Nanobody variants against an alphaproteobacterial Hpt protein

The target was an Hpt protein from Alphaproteobacteria, or possibly one domain of it, with this sequence: MRGSNHAKLFEERDVSVGPTPVDLKHLSRQTMGDQALALEVLGMFRRQTEGLGERIRTSDLQSRREMAHALVGSARGVGAMEIAACAAGIEKEPADEESIMRLVSLIHEANEFISELS

The site was mostly helical, with nonpolar target residues such as V41, M44 and A70 alongside the charged R47 and E66. The starting binder was this nanobody (VHH): EVQLVESGGGVVQPGGSLRLSCAASGFTFNILIMSWVRQAPGKGPEWVSSILDDGYITLYADSVKGRFTISRDNSKNTLYLQMNSLRPEDTALYYCAKWGIFTGESDYSSQGTLVTVSS

Numbering is sequential along each chain and follows no antibody scheme. All structures, and every gain, loss or tie in binding, were computed rather than measured. Each trial made one replacement in the parent, the best binder up to that point.

The first trial, I101F, replaced a binder isoleucine that rested against target V41. The predicted effect on affinity was beneficial, and the variant became the parent. F101 met the same valine, so its larger ring probably covered this nonpolar spot more fully.

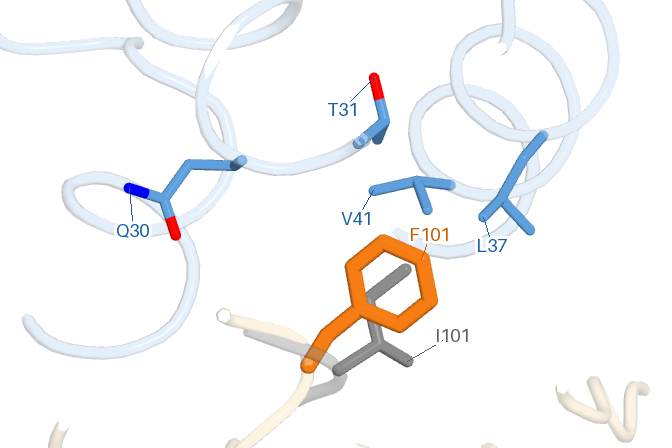
I101F near target Q30, T31, L37 and V41, with the old side chain in gray, the new in orange and target residues in blue. Only one of the repeated predictions is pictured each time, with dashes for its possible hydrogen bonds; the description keeps to bonds found in a majority of the models.

W99E put glutamate in place of a tryptophan that, in this parent, lay across target V41, G73, S74, G77 and V78. Judged against the parent, the variant's modelled hold was far looser. No reliable binding arrangement emerged. Glycines leave a helix face open to a broad ring, and a charged side chain was probably a poor substitute there.

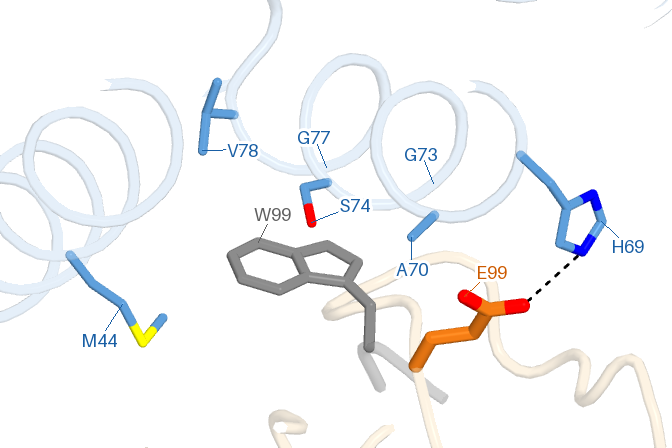
W99E beside target G73, S74, G77 and V78.

I57L moved the branch point of a side chain that touched target M44 and R47. With I57L, predicted binding came out far weaker than for the parent. The binder could not be placed with confidence. Since the two residues are isomers, shape presumably mattered more than size.

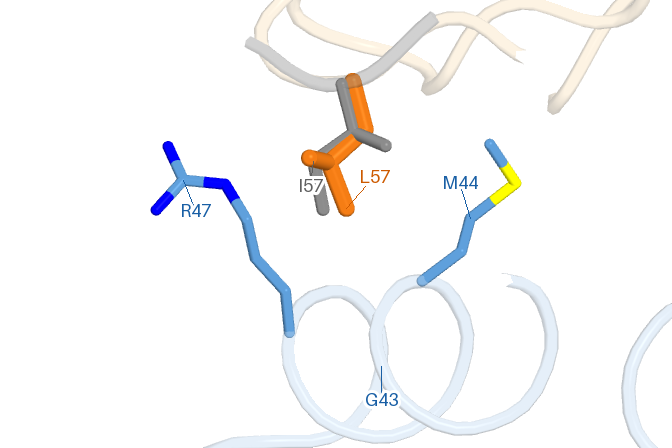
I57L with target G43, M44 and R47.

L52I made the opposite exchange at a leucine lying against target M44, R47 and Q48. The computed effect on affinity was strongly detrimental. The complex was too uncertain to give new contacts, but branching nearer the backbone may have spoiled the fit against this helix.

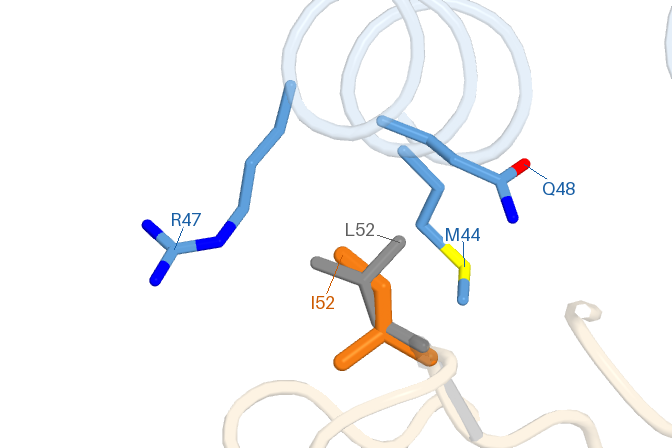
L52I with target M44, R47 and Q48.

F101V exchanged the ring on target V41 for a small branched side chain. Relative to the parent, the variant's predicted hold was much looser. It had no dependable position on the target. Valine is smaller than even the original isoleucine and may have lacked the reach.

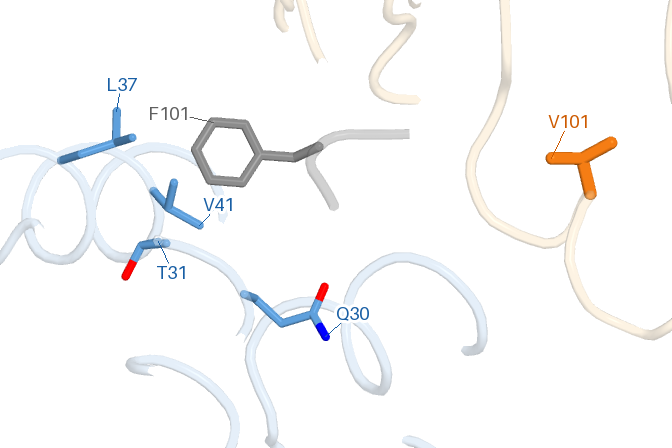
F101V laid onto the parent's pose, near target Q30, T31, L37 and V41.

F102W enlarged the aromatic residue that leaned on Q30, in a target loop. With F102W, modelled binding came out weaker than for the parent. W102 still touched target Q30 and added a hydrogen bond to its backbone, so the contacts did not explain the loss. The bulkier ring may have been harder to accommodate.

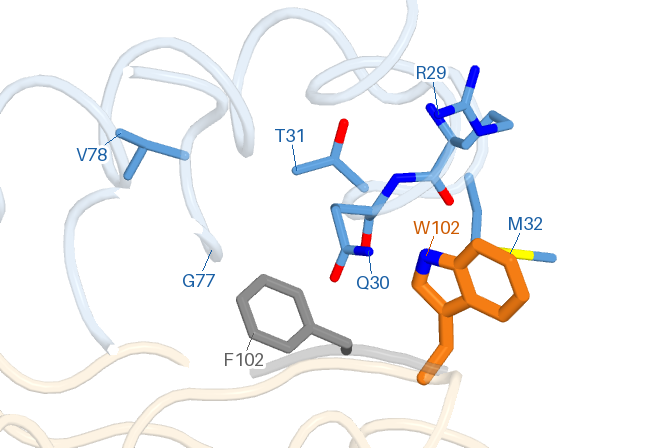
F102W near target R29, Q30, T31 and M32.

F101L put leucine in place of the phenylalanine against target V41. The expected effect on affinity was detrimental. L101 kept that contact, and the loss was smaller than with valine. Phenylalanine had outperformed three smaller aliphatic residues here, suggesting that its size or flat face was useful.

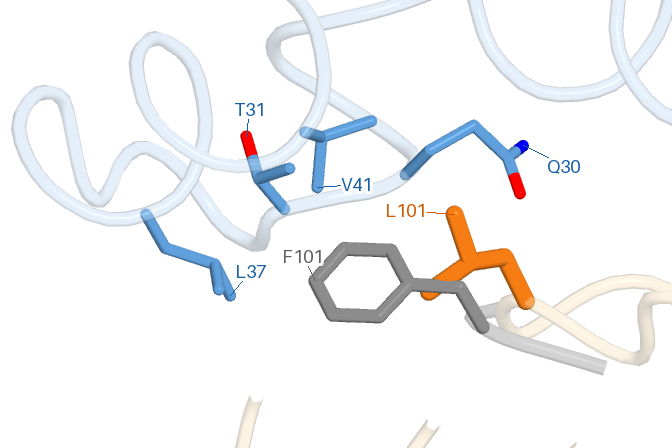
F101L near target Q30, T31, L37 and V41.

I57V trimmed one carbon from the isoleucine on target M44 and R47. Judged against the parent, the variant's computed hold was far looser. No convincing complex was obtained. Valine kept isoleucine's branching and leucine had kept its size, so the position seemed to need both.

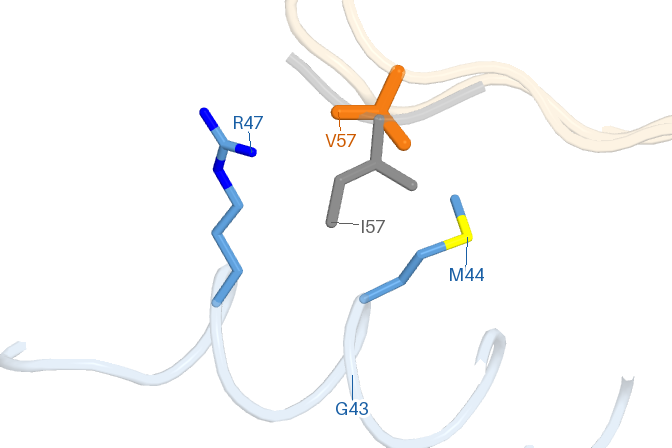
I57V with target G43, M44 and R47.

T28R replaced a threonine that was hydrogen-bonded to target E66. With T28R, predicted binding came out about equal to that of the parent, which was retained. R28 lay against target E66, formed a salt bridge with it and hydrogen-bonded to target S63. The cost of ordering and partly dehydrating a long charged side chain may have cancelled these gains.

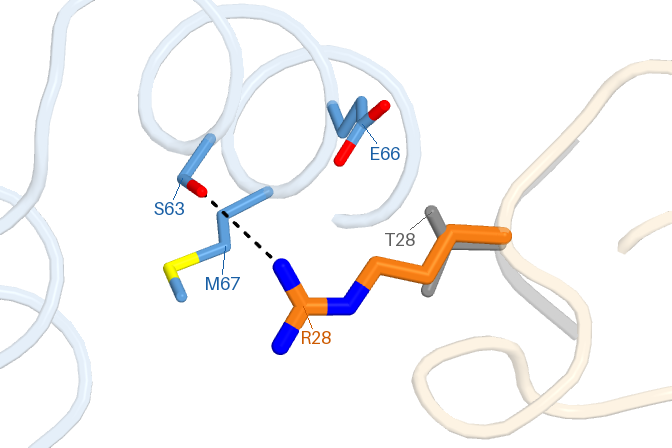
T28R with target S63, E66 and M67.

I33L altered an isoleucine in contact with target M44 and Q48. The predicted effect on affinity was severely detrimental. The binding geometry was left uncertain. As at binder positions 52 and 57, the surface around target M44 appeared to distinguish between isomers.

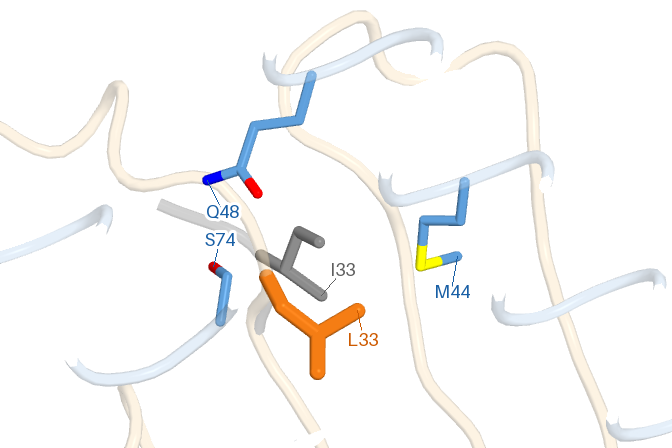
I33L laid onto the parent's pose, with target M44, Q48 and S74.

I51F introduced a ring where isoleucine only grazed target M44. Compared with the parent's, the variant's modelled hold was much looser. No trustworthy placement was found, and so slight an original contact did not explain the loss. This position usually points into a nanobody's core, where a change of shape could disturb the neighbouring binding loop.

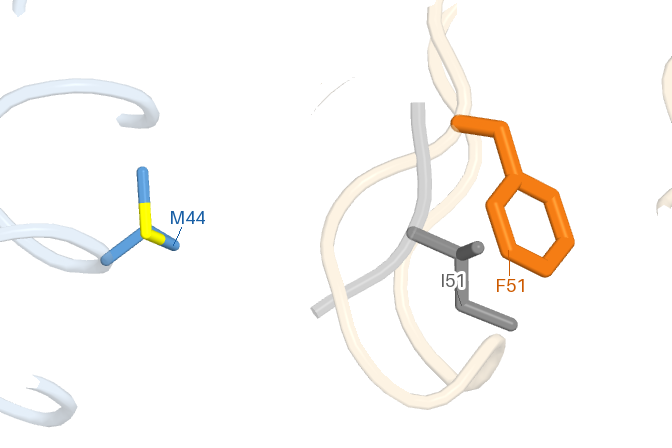
I51F with target M44.

W99V put a small nonpolar residue in place of the tryptophan spanning target V41, G73, S74, G77 and V78. With W99V, computed binding came out far weaker than for the parent. The binder's position was unresolved. Together with W99E, this suggested that the patch needed the ring's breadth as well as its hydrophobicity.

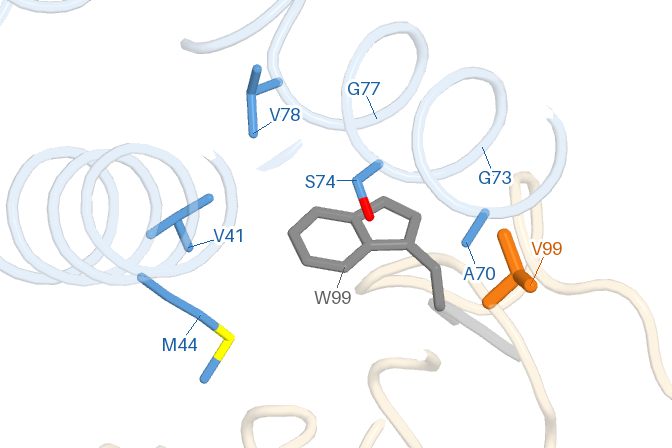
W99V beside target V41, G73, S74, G77 and V78.

F102Q exchanged the ring against target Q30 for a flexible amide. The expected effect on affinity was strongly detrimental. New contacts could not be assigned reliably. Tryptophan had cost less, so an aromatic face seemed important here, with phenylalanine the better size.

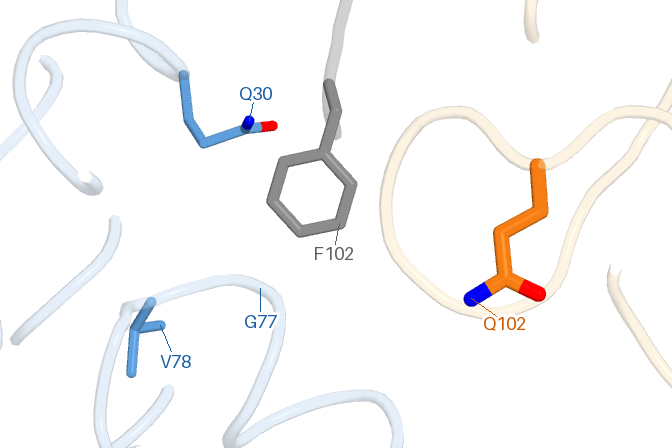
F102Q laid onto the parent's pose, with target Q30, G77 and V78.

I51N placed a polar residue where isoleucine brushed target M44. Judged against the parent, the variant's predicted hold was far looser. No well-defined complex resulted. With both a larger and a more polar residue disfavored, I51 probably served to support the binder's own structure.

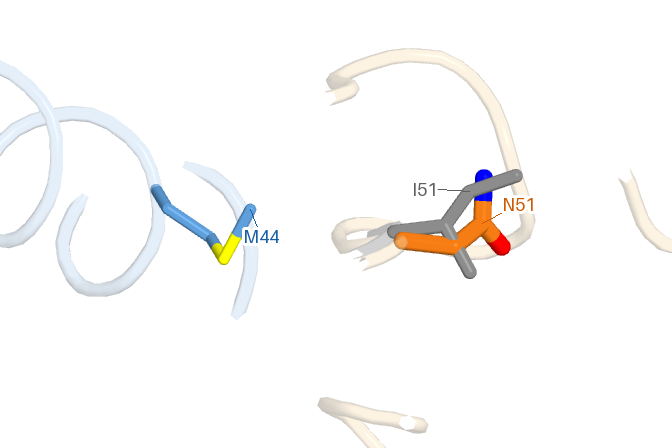
I51N laid onto the parent's pose, with target M44.

L32T shortened the side chain resting on target A70 and gave it a hydroxyl. With L32T, modelled binding came out much weaker than for the parent. The variant could not be positioned reliably. Threonine may have been too short to cover the alanine.

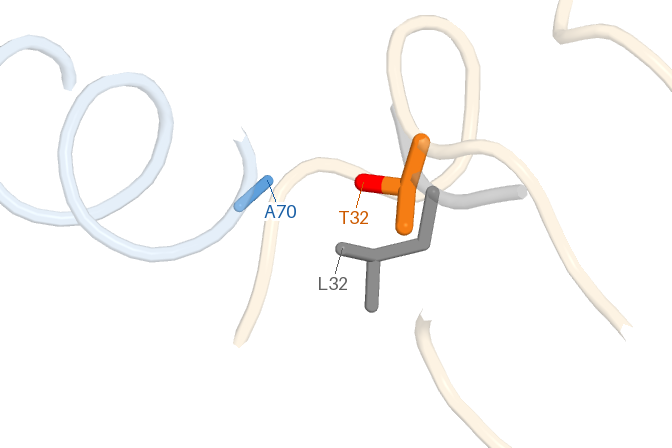
L32T with target A70.

D54G removed the carboxylate that formed a salt bridge with target R47. The computed effect on affinity was heavily detrimental. No credible binding mode remained. Losing the charge pair was a likely cause, although glycine could also have made the binder loop too flexible.

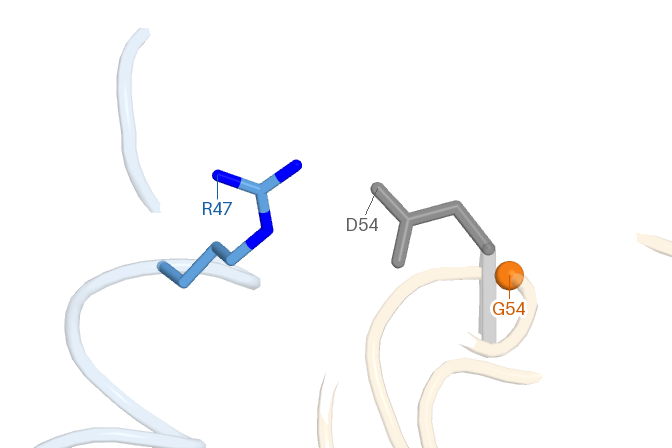
D54G laid onto the parent's pose, with target R47.

I31L changed an isoleucine that touched target E66, M67 and A70. Judged against the parent, the variant's predicted hold was firmer, and the replacement was carried forward with I101F. L31 stayed against target E66 and M67, and its backbone gained a hydrogen bond to target Q48. It no longer touched target A70, and binder W99 lost contact with target G77. A small shift of the loop may have allowed a bond worth more than those losses.

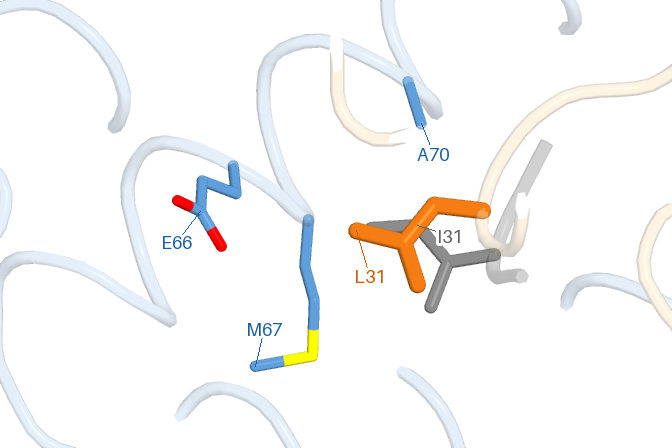
I31L with target E66, M67 and A70.

L32H put an imidazole ring in place of the leucine on target A70. With L32H, predicted binding came out stronger than for the parent, and the replacement was kept. H32 lay against both H69 and A70 of the target, while binder W99 regained target G77. Unlike threonine, histidine probably had the reach and flat surface to cover more of this helix.

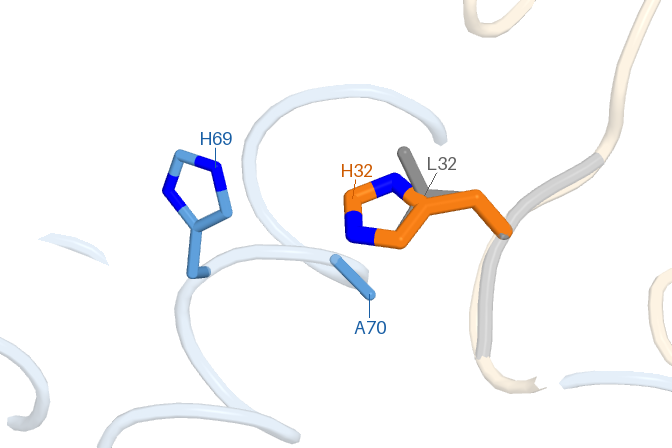
L32H with target H69 and A70.

The best design overall was I31L/L32H/I101F, predicted to bind far better than the start and modelled with a confident interface. Its sequence was: EVQLVESGGGVVQPGGSLRLSCAASGFTFNLHIMSWVRQAPGKGPEWVSSILDDGYITLYADSVKGRFTISRDNSKNTLYLQMNSLRPEDTALYYCAKWGFFTGESDYSSQGTLVTVSS

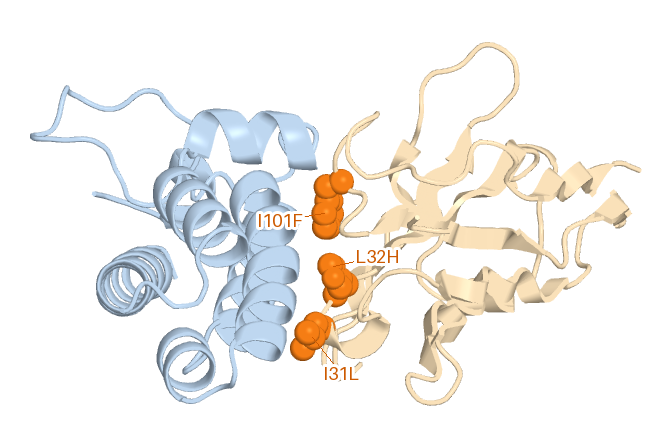
The whole final complex, with the target in pale blue, the binder in pale orange and the I31L/L32H/I101F side chains as orange spheres.

The predictions favored a binder with precisely shaped aliphatic residues around target M44, R47 and Q48. These were I33, L52 and I57, with I51 as a likely support and the acidic D54 paired with target R47. Aromatic binder residues were preferred on the adjoining surface: W99 over target V41, S74, G77 and V78, F101 on target V41, and F102 on target Q30. Along the target helix from E66 to A70, leucine was favored at binder position 31 and histidine at 32, while 28 accepted threonine or arginine. Binder W47, Y56, L59 and K98 also contacted the target, and binder D62 sat near the like-charged target D34, but none of these was varied.

The predictions argued against isoleucine and leucine swaps around target M44, smaller residues at binder positions 57, 99, 101 and 102, threonine at 32, glycine at 54, and a bulky or polar residue at 51. They also gave no advantage to the larger side chains that added polar contacts at 28 and 102, suggesting that this site rewarded close fit more than extra bonds alone.